# Mutating a minibinder against a nuclear transport factor 2 family protein

The target was a nuclear transport factor 2 family protein from Alteromonadales.

Target sequence: MLNRFRSVLFVLCLWPLAFVQAADNSNHEQRVHDYIAAFNARDVDAMMSMVTDDVQWLTVSGTTVVTETNSKAQLRQGMASYFNSCTTCKSSLEHVFSTEGRVSALEVARYETANGPQAQRSVSVYEFSGNLIKRVYYFAAEQ

Starting binder sequence: GRRRYFFFLLFRFVMRLNRLLDGDGGFEFDNEYLKVYFDKDNLIVVEVKEKLFEELDDDEIEDLFDFVLEQAEEYKRRR

In silico complex, binder last:
């Protein structure tokens, strides 16, 4: 005779797709826009609320990648010092696109000098852990 | 004008100075191009002087920043 198990209903644990919201590319793009907006507002607290405790800021030049900061505390202090050092610096994003865990952008920095306004363009890549920025690659600016 | 990379150089320089000095407020540097000091909140300030933009290209600015980093490293070694 067949042994009848109490149904463990195995049908359908459709976890709502909401549980995959961390893979939402438009959300990560908005996070980067918000981060740049906080930078332009010189709001260090807002910026630090958008990054992980172990956030890394890296520079890329040729084949060399250097970890310039590797904690929220280091980034906070460096950013605060930077705002005291460049009082006119602003950034904007051009050509933003995203993949599952990254947002890539062409960042345009603008600043004032004695010779007038200047601009430079650098590629940046933002990596995420959930909705927080975990790592930023900042490429050497183009001539 | 032509694109320059001073923003990148300054940002990287400030980040490196902060990591290297780690709040040691005794370091300072002052010449005709820039001044480095700690403010009242013990934050590094890099004060860029007009002569830097008038006389130095980006490669020379990078060399100056590297020189100041070497001075800061020597300062830390003596501490």

All structures and binding changes described here were predicted by computation, and none was checked by measurement.

## F7P

F7P, near the start of the binder's first helix, was predicted to strengthen binding. The phenylalanine had reached target F39, Y82, C89, A109, Y111, Q120 and Y138. Proline kept only A109, Y111 and Q120, and backbone hydrogen bonds from binder positions 6 and 7 to target Q120 disappeared. Binder Y5 gained contact with target Q120, and binder L10 with target S85.

The smaller footprint does not explain the gain. Proline restricts the backbone and is well tolerated in a helix's first turn, so it may have set this end in a suitable shape. F7P became the baseline.

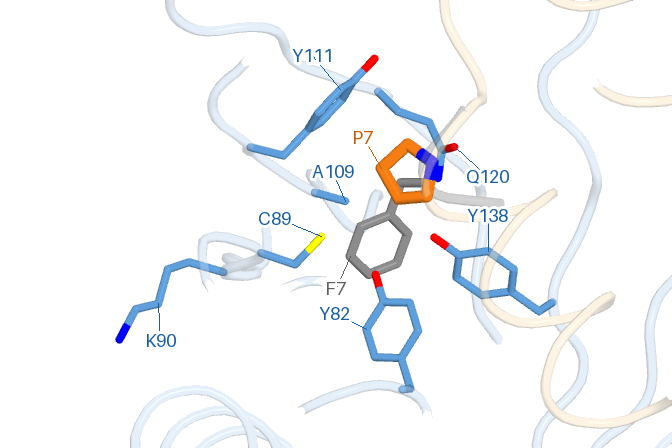
F7P near target A109, Y111 and Q120, with the old side chain in gray, the new one in orange and target residues in blue. The close-ups each come from a single predicted structure, whose polar contacts are dashed; only those that persist from model to model count as bonds in the text.

## R12Y

With R12Y, the modelled interface deteriorated sharply. The arginine, in the first helix, had lain against target T59 and E68, whereas tyrosine retained only T59. Binder F8 also lost target T59 and A140 while picking up S122. A flexible, positive side chain probably suited the acidic E68 better than a rigid ring did. The baseline stood.

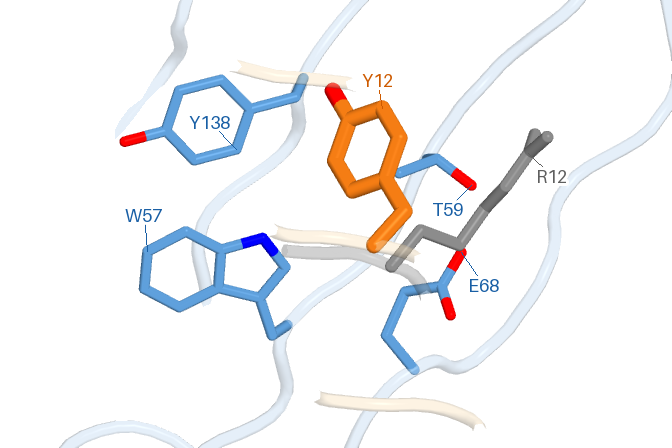
R12Y with target W57, T59, E68 and Y138.

## R3E

R3E was predicted to be neutral. In the binder's N-terminal loop, R3 had only grazed target A141 and Q143. Glutamate instead formed a hydrogen bond to the backbone of target R121. Reversing the charge thus mattered little, and the mutation was not kept.

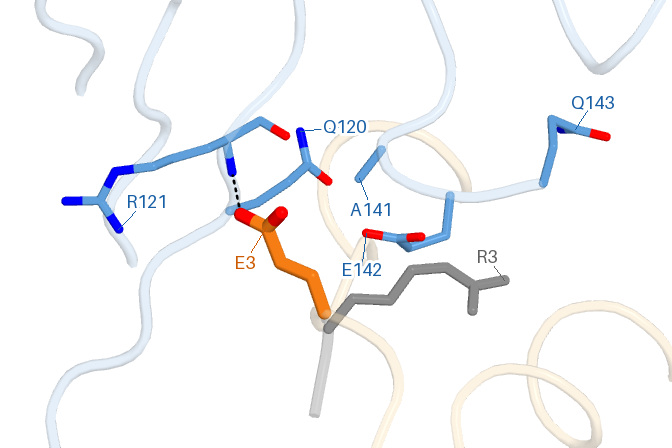
R3E beside target Q120, R121 and A141 to Q143.

## R3K

R3K also left predicted binding about the same. Lysine preserved the positive charge and rested against target E142 and Q143, at the end of the target chain. The tolerance of either charge suggested that this loop position contributed little, and the baseline kept its arginine.

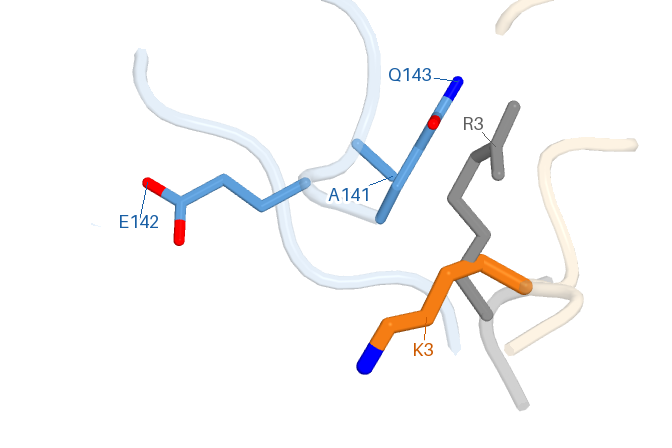
R3K beside target A141, E142 and Q143.

## N18P

N18P was computed to be strongly unfavorable. The asparagine had touched target Q77 and hydrogen-bonded to target S81, and the mutant could not be placed on the target with confidence. Proline cannot make that side-chain bond. Well inside a helix, it also lacks the amide hydrogen needed to bond to the preceding turn, so it may have distorted the main binding helix. It was discarded.

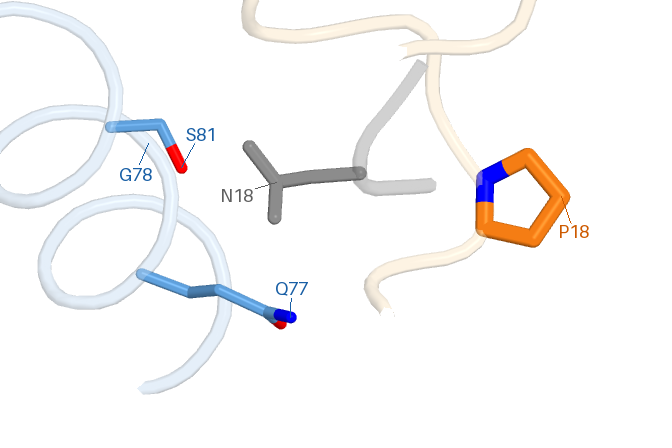
N18P with target Q77, G78 and S81.

## F53L

The F53L mutant was predicted to bind far more weakly. F53, in the binder's second helix, had lain against target Y111 and T113. No reliable binding arrangement emerged with leucine, so its contacts could not be compared. Leucine is hydrophobic too, which suggested that the ring's reach or flat shape mattered, either for the interface or for the binder's own fold. F53 stayed.

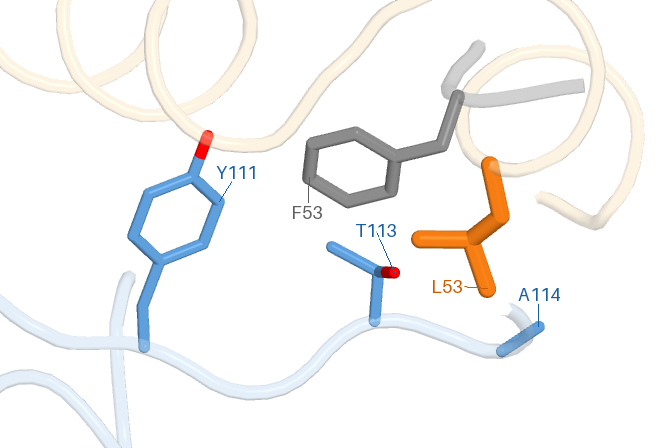
F53L, with the mutant superimposed on the baseline's pose, near target Y111, T113 and A114.

## R16L

R16L was predicted to weaken binding. Leucine at this first-helix position still touched target E68 but could not form the arginine's salt bridge. New contacts from binder M15 to target M79, and from binder R19 to the backbone of target T67, did not compensate. The charge pairing was probably what made arginine useful, and it was retained.

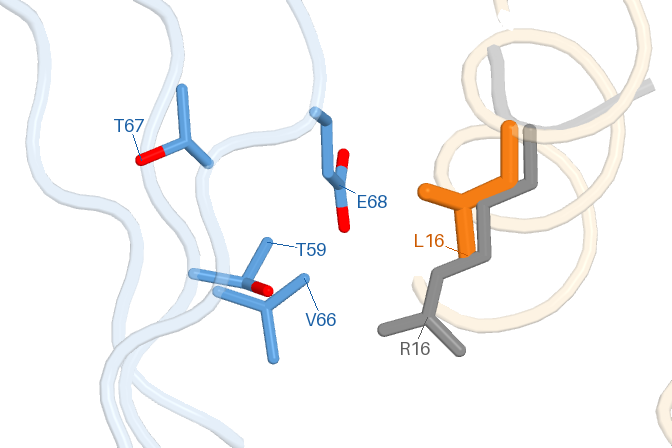
R16L with target T59, V66, T67 and E68.

## P7Y

P7Y was predicted to be deleterious. Tyrosine kept the proline's partners, extended to target Y82, C89 and Y138, and restored a backbone hydrogen bond to target Q120. Binder L10 lost target S85, although residues farther along the helix gained contacts. As with the original phenylalanine, an aromatic ring touched more of the target yet fared worse, consistent with a role for proline's backbone constraint. P7 remained.

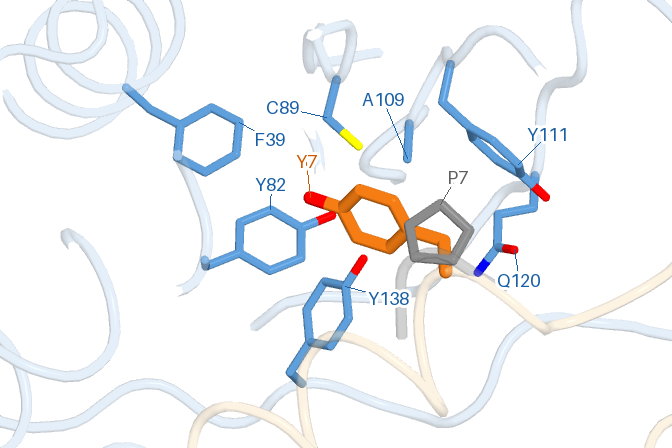
P7Y among target F39, Y82, C89, A109, Y111, Q120 and Y138.

## L43N

L43N was computed to be highly unfavorable. The leucine, on the binder's second strand, had rested against target A80, whereas asparagine made no consistent contact. The whole binder shifted, with its F8 leaving target T59 and A140 for A109 and Q120. A polar amide is a poor partner for alanine's methyl group, and losing this small hydrophobic contact may have unsettled the strand. The mutation was dropped.

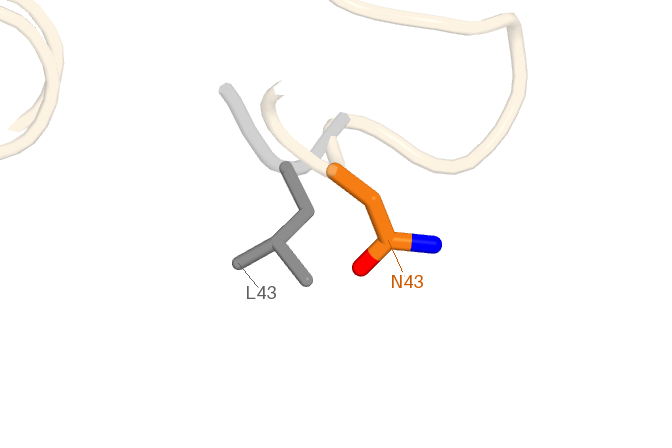
L43N, with the baseline binder superimposed on the mutant's pose and no target residue near enough to be drawn.

## Y5K+F8W

The Y5K+F8W mutant was predicted to bind more tightly. In the N-terminal loop, Y5 had lain against target Q120 and A141, which lysine only brushed. In the first helix, tryptophan kept F8's contacts with target T59, Y138 and A140 and its backbone hydrogen bond to Q120. It added target S61 and F139 and a hydrogen bond to the backbone of Y138. Binder F11 also reached target Y138.

The indole offers a broader face than a phenyl ring, plus an NH donor, making it a plausible source of the gain. Neither mutation was tested alone, however, so the credit could not be divided. Both entered the baseline.

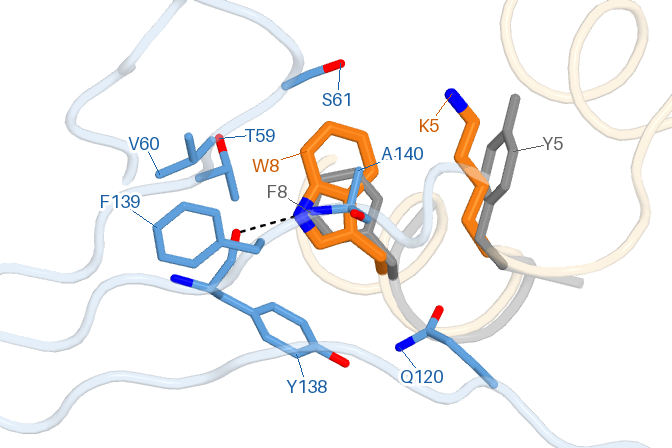
Y5K+F8W with target T59, S61, Q120 and Y138 to A140.

## I44L

I44L was predicted to have little effect on binding. Both residues, on the binder's second strand, hydrogen-bonded to target S81 through the backbone, an interaction that needs no particular side chain. Nearby contacts were traded: binder L43 gained target S81 and N84, while binder D39 and V45 lost N84. The baseline was unchanged.

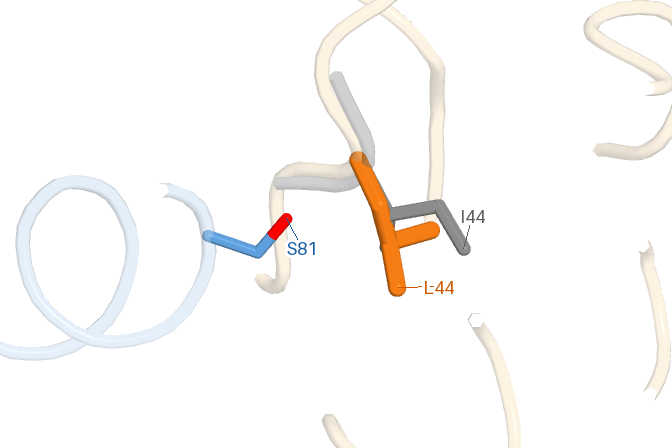
I44L beside target S81.

## E50P

E50P was computed to be neutral. In the second helix, the glutamate had touched target T113 and A114 and hydrogen-bonded to the A114 backbone. Proline made only glancing contact with A114, while binder L10 gained target C86. The hydrogen bond appeared dispensable, perhaps because water competes for such bonds at an interface's edge. E50P was not adopted.

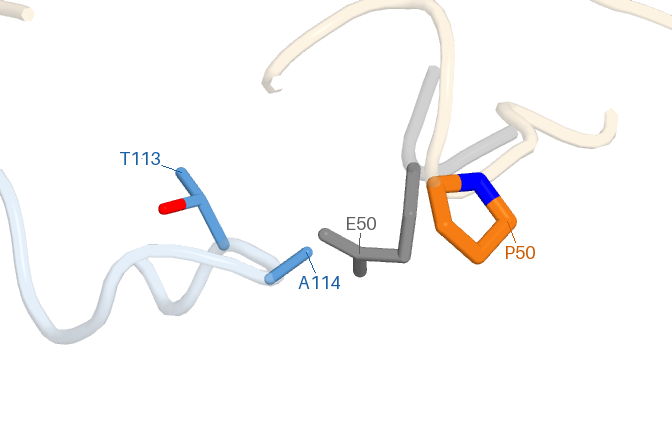
E50P beside target T113 and A114.

## I44L+E54L

With I44L+E54L, the modelled interface neither improved nor deteriorated appreciably. L44 again preserved the backbone bond to target S81. In the second helix, E54 had only skimmed target N115, whereas leucine settled against target A114. Binder F53 gained a backbone hydrogen bond to target N115, but binder E50 lost its bond to A114. These changes may have offset each other, and neither mutation was kept.

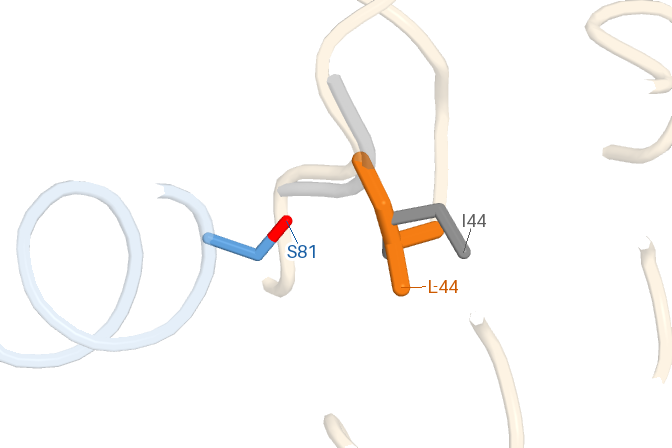
The I44L mutation of I44L+E54L, beside target S81.

## P7A

P7A was predicted to weaken binding. Alanine kept target Y111 and Q120 but lost A109. Backbone hydrogen bonds to target Q120 returned at binder positions 6 and 7, while the one from W8 disappeared. Since small alanine and the large aromatics all trailed proline, size alone could not explain the preference. Proline's ring may have both fitted against A109 and positioned the following residue. It stayed in the baseline.

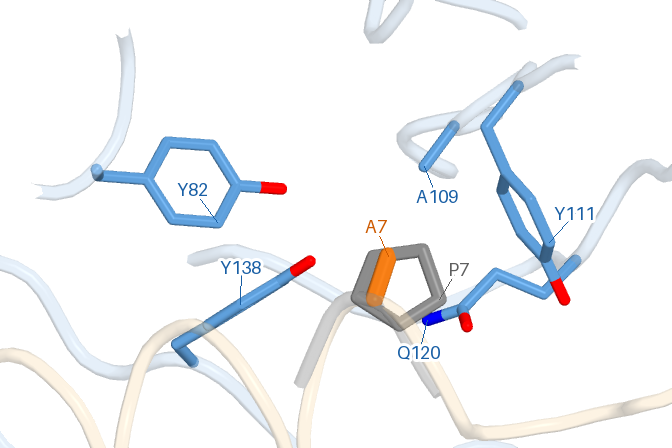
P7A with target Y82, A109, Y111, Q120 and Y138.

## E54L

On its own, E54L was predicted to be neutral. Leucine again met target A114, and the hydrogen bonds at binder F53 and E50 were exchanged as in the double mutant. Binder D39 also lost its bond to target N84. Extra hydrophobic contact with this target loop brought no evident benefit, so E54 remained.

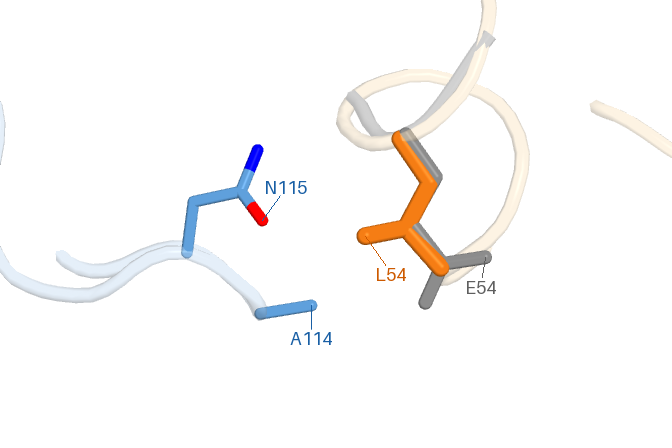
E54L beside target A114 and N115.

## L43V

L43V was predicted to be beneficial. Valine kept the leucine's contact with target A80 and added S81. Unlike asparagine, it preserved the nonpolar character of the position. Its compact, β-branched side chain also favors strand geometry and may have seated the strand more snugly against the target helix. L43V joined the baseline.

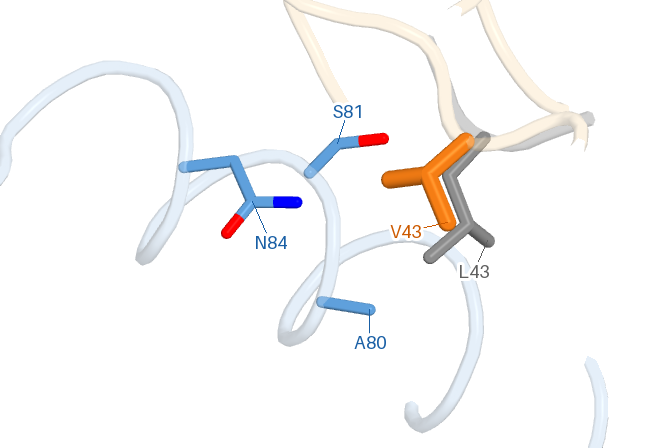
L43V with target A80, S81 and N84.

## The final design

The best design carried Y5K+F7P+F8W+L43V. It was predicted to bind far more tightly than the starting binder, and its interface was modelled with confidence.

Final binder sequence: GRRRKFPWLLFRFVMRLNRLLDGDGGFEFDNEYLKVYFDKDNVIVVEVKEKLFEELDDDEIEDLFDFVLEQAEEYKRRR

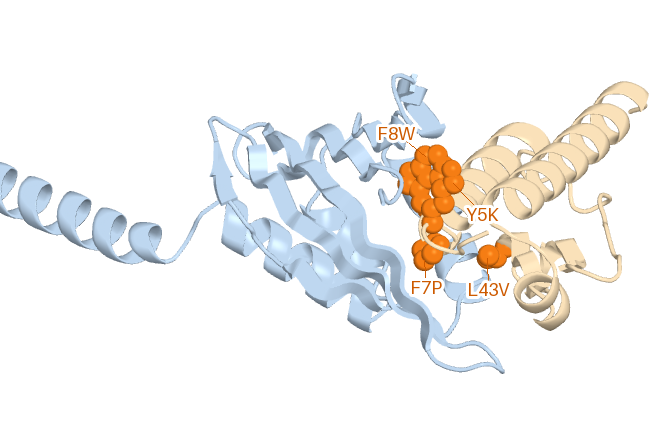
The final complex, with the target in pale blue, the binder in pale orange and side chains that differ from the start as orange spheres.

## What the predictions favor

The binder's first helix carried most of the modelled interface. The predictions favored proline at position 7, against target A109, Y111 and Q120. They also favored tryptophan at position 8, against target T59, S61 and Y138 to A140, though only tested together with K5. Binder L10, F11, V14 and M15, never mutated, supplied hydrophobic contact around target W57, G78, M79 and Y82. Arginines at 12 and 16 suited target E68, and binder N18 provided a hydrogen bond to target S81.

Beyond that helix, the preference was for a compact hydrophobic residue at 43, facing target A80 and S81, and an aromatic ring at 53, facing target Y111 and T113. Binder positions 44 and 46 bonded through the backbone to target S81 and S85. Positions 3, 44, 50 and 54 tolerated the mutations tried without a predicted gain.

The predictions argued against replacing the arginines near target E68 with uncharged residues, putting proline at 18, making 43 polar, removing the ring at 53, or placing an aromatic residue or alanine at 7.